# Side-chain changes in a minibinder against a DUF5680 protein

The target is a DUF5680 domain-containing protein from Vibrionaceae.

Target sequence: MIGFTSESLYAFIVKAKANAYVARAPKCLPSRLGSHDIQFQEGRFQYLDSYFGGTDFLGQETVYFDGEPVWAMNYYGRIIEPSIFDGEKAGIVVLDSLSKLYETGHFLGDSVNETELGTYHDTNSGSVESFTGYEWIKFEGKKVYELHYHGGVIKP

Starting minibinder sequence: NKGGIMTKEDHIAFNLRMAYMALLRQLLRMKGKSREEIREIAAVASDKLLKMNAEQLLEAVIEIREAVKANQ

Folding the sequences together gives this model.
């Protein structure tokens, strides 16, 4: 029985992300007390995004293969300038920017997206096997939002 | 899965498949199966579960849970 390749894992991650948060997928029952959860599945791959919060937030995305965790990513995002930029604006910019990125078939790789509510930036290093990254929004000359993330393949 | 948005039944099936696979792996470890044997058996089981509806999945989960309890 054949497992998966890095290429198939990467492709599934992109598809899952494109069909989860940015697609406004409905939340499902929480897996942790107080979490907000989103699920996606295709074939032998399963995806779970589970996070706490709203304006500032911390969460984890996990990919499973045949029900076994094989990849995960942690993230923490926050509003830096609440007097001029709130979570609603951040959500609009992030959703627009990430949906465009996923349409190109990628979730890693540096990106920039200009919107009416500011410019989205994302930088990262590594690969699907092990990566770290940082995204932020510049609005009216200030960094108003940021998110740190890292993750990779889970080996039993 | 099409369109990206899961129905209520899709979420139930997702959760039941995940529960089954966890219980199956637990049972196989209790029986002393090797990592390789578990991977092979899990792949076959996973394929079978994808063909089941929620009622069939629930029955499968109940059955495997009883098997785990019987081996404790």
């Amino acid at each position: 029985m054949i497992g998966f390749t890095s290429e198939s894992l990467y492709a599934f991650i992109v598809k899952a992300k494109a069909n989860a948060y940015v697609a406004r997928a409905p939340k499902c029952l929480p897996s942790r007390l107080g979490s907000h959860d989103i699920q996606f599945q295709e074939g032998r791959f399963q995806y779970l995004d589970s996070y706490f919060g709203g304006t500032d937030f911390l969460g984890q995305e996990t990919v499973y293969f045949d029900g076994e965790p094989v990849w995960a990513m942690n993230y923490y995002g926050r509003i830096i300038e609440p007097s001029i930029f709130d979570g609603e604006k951040a959500g609009i910019v992030v959703l627009d920017s990430l949906s465009k990125l996923y349409e190109t078939g990628h979730f890693l790789g540096d990106s920039v997206n200009e919107t009416e509510l500011g410019t989205y930036h994302d930088t990262n290093s590594g690969s699907v096997e092990s990566f770290t990254g940082y995204e932020w929004i510049k609005f009216e000359g200030k960094k108003v939002y940021e998110l740190h993330y890292h993750g990779g393949v889970i080996k039993p | 899965n099409k369109g990206g948005i899961m129905t209520k039944e899709d979420h139930i099936a997702f959760n039941l498949r995940m529960a089954y696979m966890a219980l199956l792996r637990q049972l196989l470890r209790m029986k002393g199966k090797s990592r390789e044997e578990i991977r092979e058996i899990a792949a076959v089981a996973s394929d079978k579960l994808l063909k089941m509806n929620a009622e069939q999945l629930l029955e499968a989960v109940i059955e495997i849970r009883e098997a785990v309890k019987a081996n404790q």

Nothing here is measured: all structures and all effects on binding are computed predictions.

## The binder's helical face

Step 1 makes the change R17S in binder helix 1, where the arginine hydrogen-bonds to target Q41. The modelled interface deteriorates sharply, and the binder cannot be placed with confidence. Serine is probably too short to reach Q41. The starting sequence remains the working design.

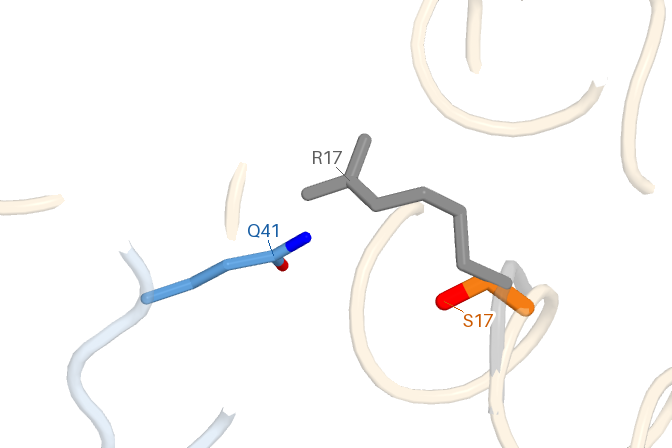
R17S beside target Q41, with the old side chain in gray, the new one in orange and the target in blue. These views use one predicted model apiece and draw its polar contacts as dashes; a bond that most other predictions lack is treated as absent in the text.

Step 2 combines R25M in helix 1 with R39W in helix 2. Binder R25 hydrogen-bonds to the backbone of target D66 and lies against target E68 in a salt bridge, while R39 hydrogen-bonds to the backbone of target M1. The result is a large deterioration of the modelled interface, with no reliable binding geometry. Neither replacement offers arginine's charge or its array of hydrogen-bond donors, which may explain the loss, although their effects cannot be separated.

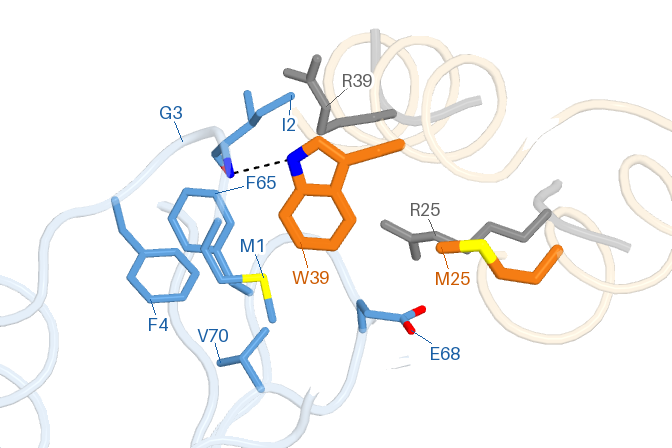
R25M and R39W, with target residues including M1, I2, F65 and E68.

In step 3, N15Q lengthens a helix 1 side chain that hydrogen-bonds to target Q39. The modelled interface deteriorates severely, leaving the binder's position uncertain. Since glutamine keeps the amide and adds only a methylene, the site appears sensitive to exactly where that amide sits.

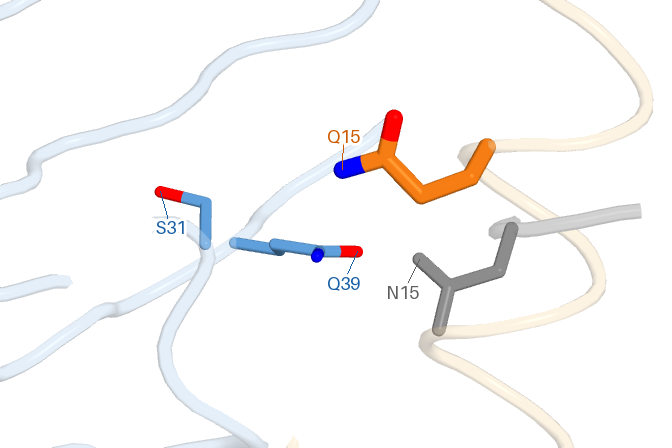
N15Q with target S31 and Q39.

Step 4 pairs F14Y with R17K in helix 1. Binder F14 rests on the target strand residues Q39, Q41 and Q46, and R17 hydrogen-bonds to that same Q41. The modelled interface deteriorates greatly, and no dependable complex emerges. The added hydroxyl may lack room, or lysine may fail to reproduce arginine's bonding geometry; either or both could be responsible.

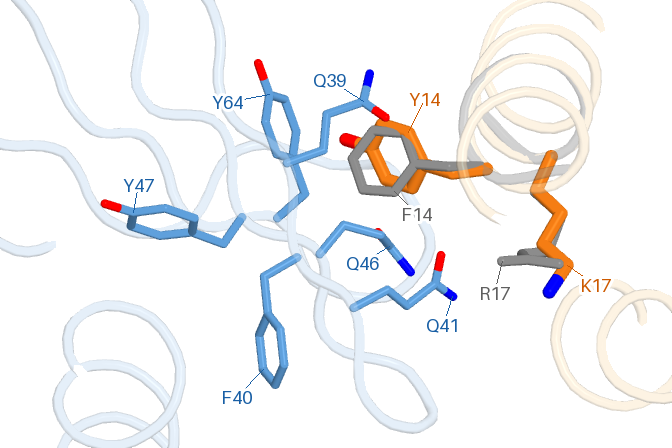
F14Y and R17K laid onto the earlier design's pose, with target residues including Q39, Q41 and Q46.

## The N-terminal loop and both helices

Step 5 introduces G4N in the binder's N-terminal loop, where glycine only grazes target N19 and F40. The modelled interface improves. The asparagine packs against both residues and hydrogen-bonds to N19, so it probably gives the loop a foothold that glycine, lacking a side chain, cannot provide. G4N enters the working design.

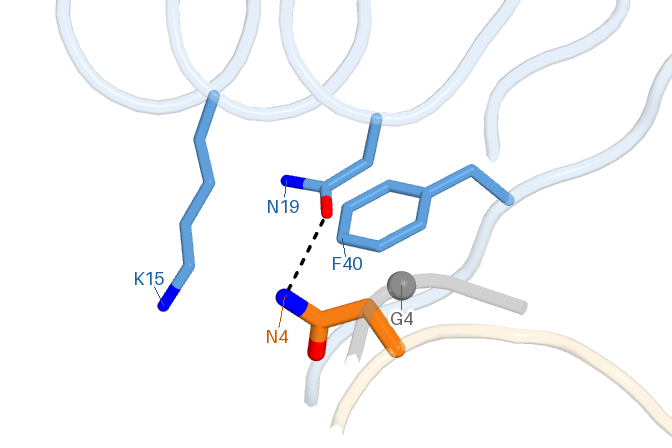
G4N with target K15, N19 and F40.

Further along the loop, binder M6 lies against target Q39 and F40, and step 6 tests M6R. The modelled interface deteriorates. Arginine makes only marginal contact with target P26, binder I5 moves from P26 to the vacated site, and binder N4 loses its hydrogen bond and packing with target N19. A charged group seems to suit the surface around F40 less well than methionine, prompting the loop to rearrange.

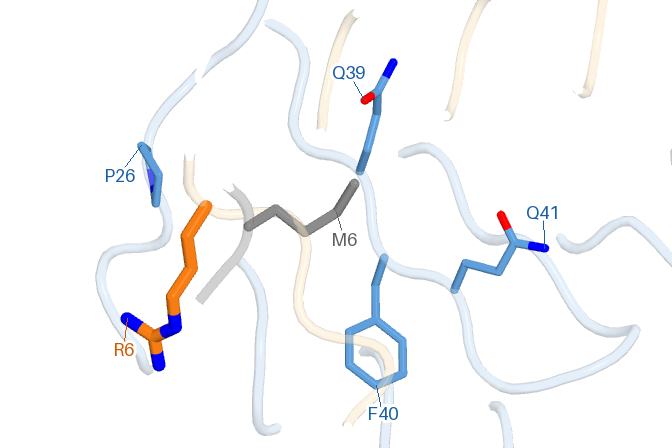
M6R with target P26, Q39, F40 and Q41.

Step 7, F14H, exchanges the helix 1 ring that covers target Q39, Q41 and Q46. The deterioration of the modelled interface is large, and the variant has no trustworthy placement. Histidine is smaller and more polar, so this isolated change suggests that the site depends on the shape and nonpolar face of a phenyl ring.

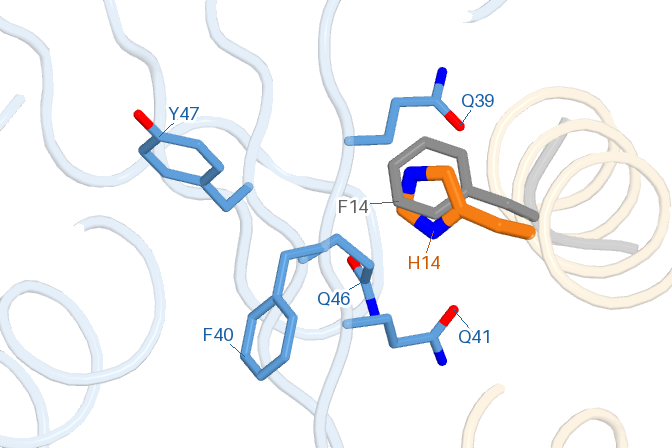
F14H with target Q39, F40, Q41, Q46 and Y47.

In step 8, A43V enlarges a helix 2 residue that just brushes target R44 and D66. The modelled interface deteriorates sharply, with no clear docking arrangement. Valine may crowd the target loops, and its branched side chain is also less favorable in a helix. A residue with little contact can perhaps matter simply by being small.

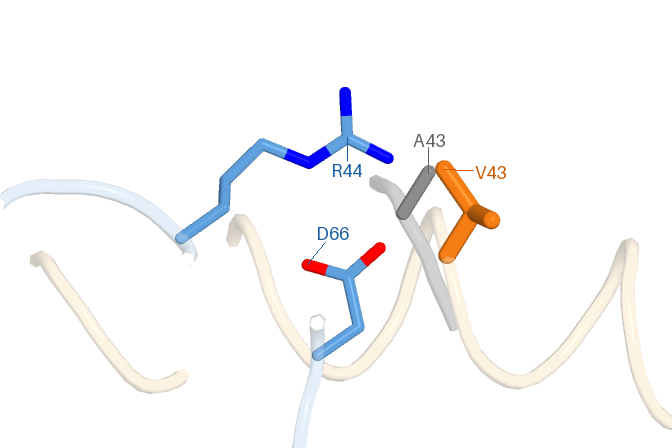
A43V with target R44 and D66.

Step 9 tries M6N, replacing the methionine that sits on target Q39 and F40. Here the modelled interface deteriorates. Asparagine settles against target P26, while binder I5 leaves P26 for Q39 and F40, and binder N4 lets go of target N19. A new backbone hydrogen bond between binder G3 and target Q41 does not make up the difference. The similar response to arginine and asparagine suggests that a nonpolar residue at position 6 keeps the loop in register.

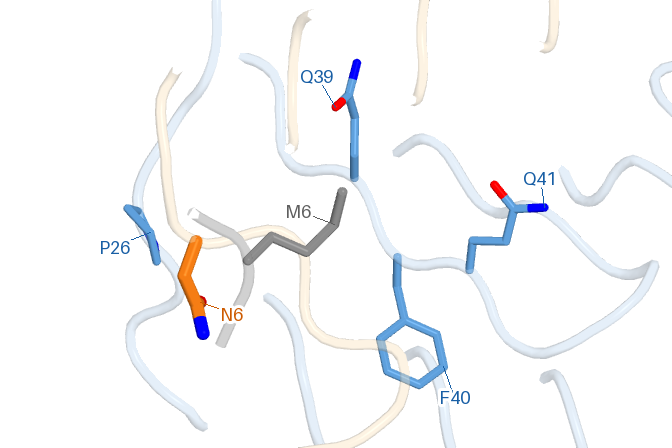
M6N with target P26, Q39, F40 and Q41.

Step 10 makes the change E36L at a helix 2 position with no persistent target contact. The modelled interface deteriorates. Leucine has no lasting partner either, so the contacts do not explain the result.

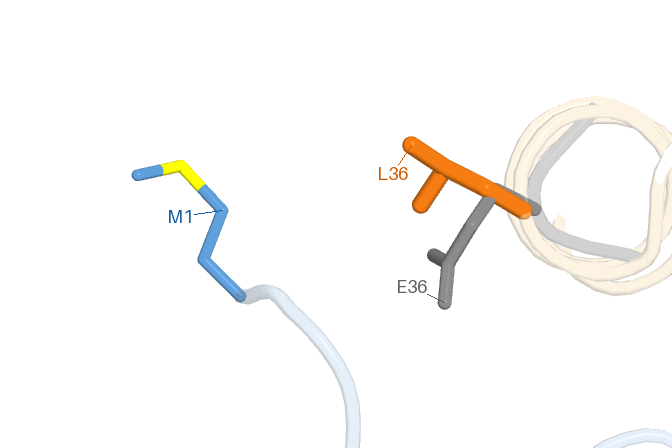
E36L with target M1.

## Around helix 1 and the adjoining loop

Binder M18, in helix 1, packs against target Q46, Y64 and G67. With M18N in step 11, the modelled interface deteriorates. Asparagine trades that packing for a hydrogen bond to Q46, and binder F14 gains contact with target Y47. The polar bond is apparently worth less than the reach of a flexible, nonpolar side chain across this patch.

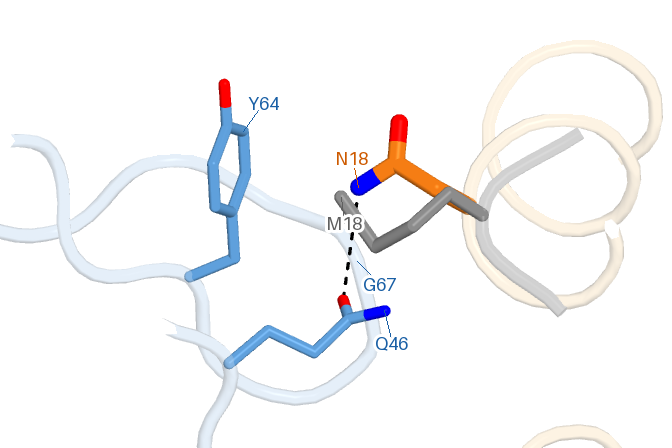
M18N with target Q46, Y64 and G67.

Step 12 combines N4L and R17M. Binder N4 touches target F40 and hydrogen-bonds to target N19, while R17 hydrogen-bonds to target Q41. The modelled interface deteriorates with this pair. Leucine only skims N19, and methionine scarcely meets target Q41 and Q46. Losing the hydrogen bonds is a plausible cause, though the share of each change is unknown.

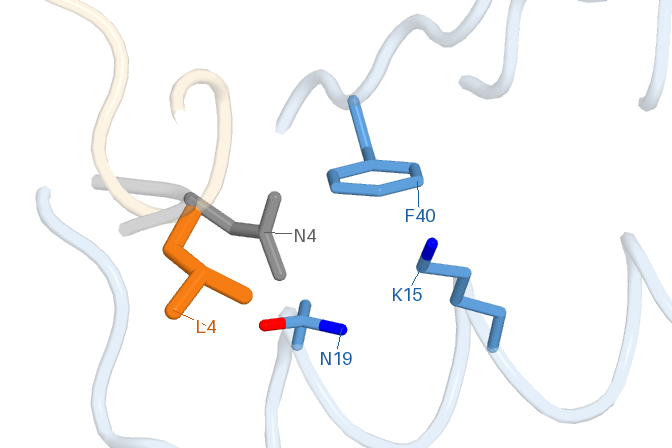
N4L with target K15, N19 and F40.

In step 13, H11Q in helix 1 accompanies V44I in helix 2. Binder H11 rests on target C28 and hydrogen-bonds to target Q39, whereas V44 has no regular target partner. The modelled interface deteriorates. Glutamine keeps the C28 contact but not the bond to Q39, and binder N4 loses its bond to target N19. These losses may account for the outcome, but an indirect effect of I44, which makes no stable contact, cannot be excluded.

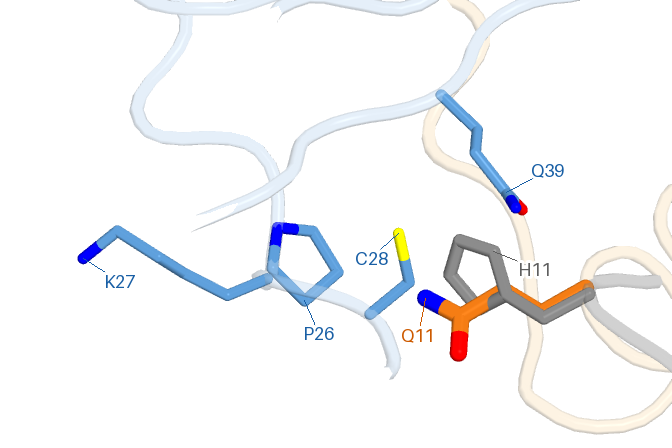
H11Q with target P26, K27, C28 and Q39.

Step 14 introduces A13M at a helix 1 position that does not consistently touch the target. The modelled interface improves, and the working design now carries A13M as well as G4N. Methionine makes no steady contact itself, but binder M6 gains packing on target Q41, and backbone hydrogen bonds appear between binder D10 and Q41 and between binder F14 and target Q46. Meanwhile, binder N4 loses its bond to target N19, and binder R25 its packing on target E68. The benefit is presumably indirect, perhaps a small shift in how helix 1 sits.

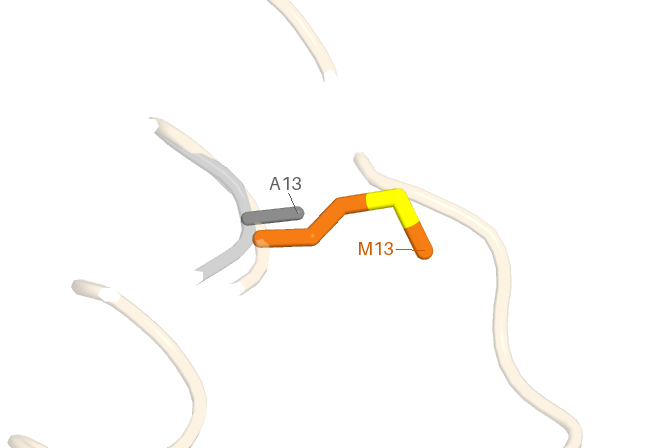
A13M, with no target residue near enough to be drawn.

In step 15, I5V shortens a binder loop residue that lies on target A25 and P26. The modelled interface is essentially unchanged. Valine retains only the P26 contact, suggesting that reaching A25 adds little here. The working design keeps isoleucine.

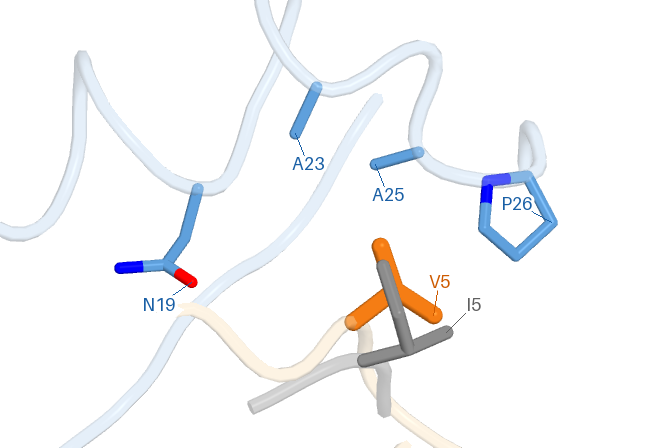
I5V with target N19, A23, A25 and P26.

## The binder's N-terminal half and the target's D66–G67 loop

Step 16 joins N1G to M21K. Binder N1 has no sustained contact with the target, while M21, in helix 1, lies against target D66 and G67. The modelled interface deteriorates severely, and the binder's placement becomes unreliable. Although lysine might seem a natural partner for aspartate, partly burying its charge against this loop could be costly. This step alone cannot rule out a contribution from N1G.

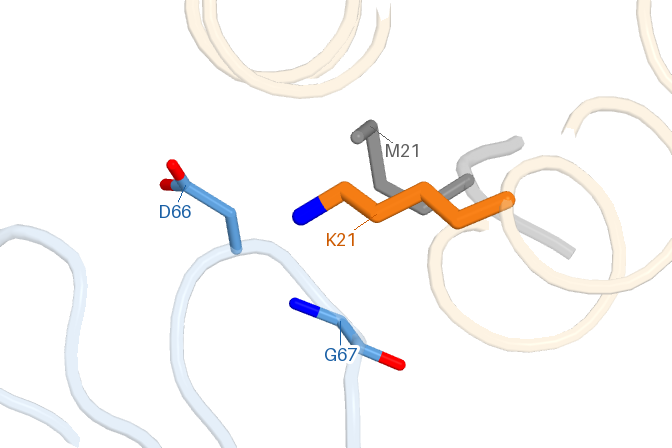
M21K with target D66 and G67.

Step 17 pairs H11N with M21F. Binder H11 packs against target C28 and Q39 and hydrogen-bonds to the latter, while M21 covers target D66 and G67. The modelled interface improves greatly, and both changes join the working design. Asparagine preserves the C28 contact and the Q39 bond, and phenylalanine occupies methionine's site. Binder I5, R17 and R25 gain packing on target A23, Q46 and E68, respectively. Binder I5 and M18 lose contact with target P26 and G67, respectively, and binder D10 loses its bond to target Q41. A rigid ring may fit well over the exposed backbone at G67, and a short amide may suit Q39, but neither change can be credited alone.

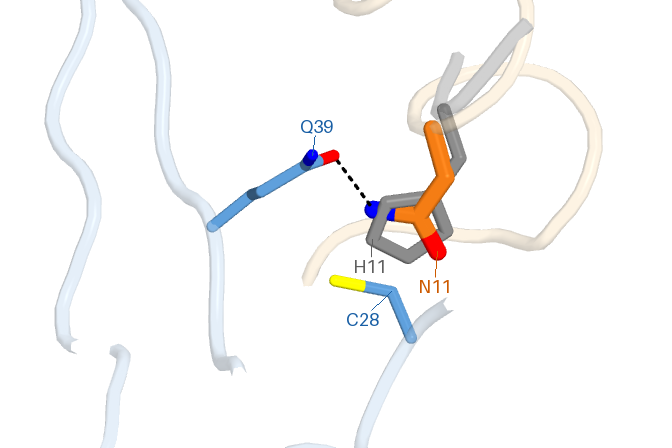
H11N with target C28 and Q39.

Step 18 tests F21K, replacing the ring that rests on target D66 and G67. A large deterioration of the modelled interface follows, with no credible bound arrangement. Lysine is now the only change, which supports the inference that this site favors nonpolar packing over a positive charge.

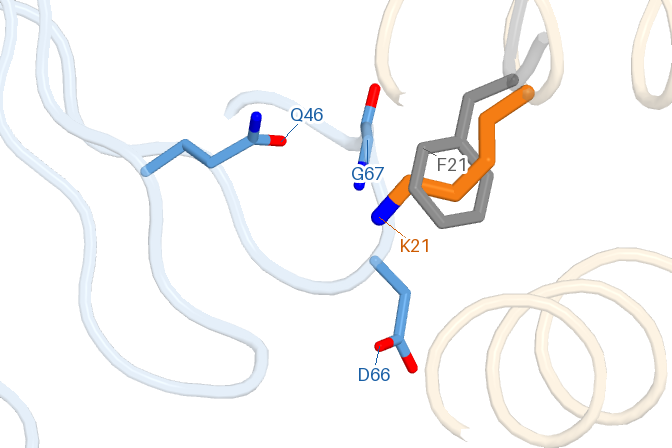
F21K laid onto the earlier design's pose, with target Q46, D66 and G67.

Step 19 makes the change K2Q near the binder's N-terminus, where lysine has no enduring target contact. The modelled interface stays about the same. Glutamine is likewise unengaged, as might be expected at a loose chain end, and the change is not retained.

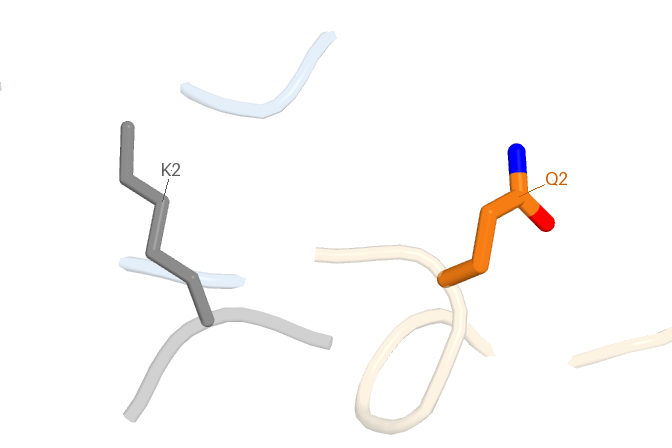
K2Q, with the old binder laid onto the new pose and no target residue close enough to draw.

## The interface as a whole

The best design is the one from step 17, carrying G4N, H11N, A13M and M21F. Its modelled interface is greatly improved over the start and is predicted with confidence.

Final sequence: NKGNIMTKEDNIMFNLRMAYFALLRQLLRMKGKSREEIREIAAVASDKLLKMNAEQLLEAVIEIREAVKANQ

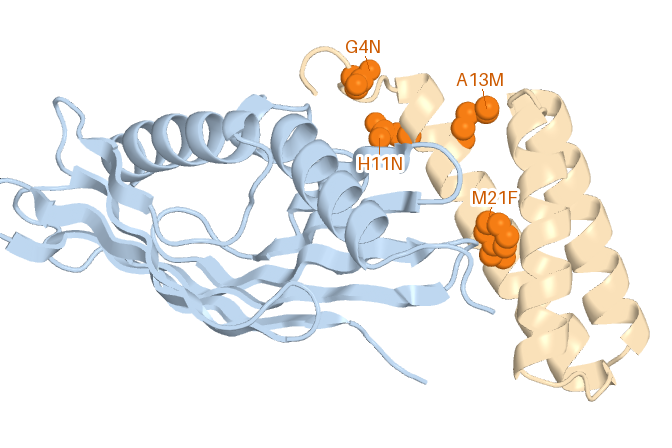
The final complex, with the target in pale blue, the binder in pale orange and side chains that differ from the start as orange spheres.

The predictions favor a binder that lays nonpolar side chains across the target's strands and the neighboring loop. Binder F14 is central, covering target Q39, F40, Q41, Q46 and Y47. Methionine suits binder position 6, against target Q39 to Q41, and position 18, against target Q46 and Y64. Position 21 calls for a nonpolar group over target D66 and G67, with phenylalanine present in the best design.

Around this core, the predictions favor hydrogen-bonding groups of particular lengths: asparagines at binder positions 11 and 15 for target Q39, and arginine at 17 for target Q41 and the G43 backbone. In the final model, binder R25 and S46 hydrogen-bond to target D66, and binder R39 forms a salt bridge with target E68, although none of these is tested alone. Asparagine at 4, finally resting on target F40, and methionine at 13, apparently acting indirectly, each help.

The predictions disfavor polar or charged replacements at binder positions 6, 14, 18 and 21, a longer amide at 15, serine at 17, valine in place of the small A43 and, for reasons the contacts do not reveal, leucine at 36.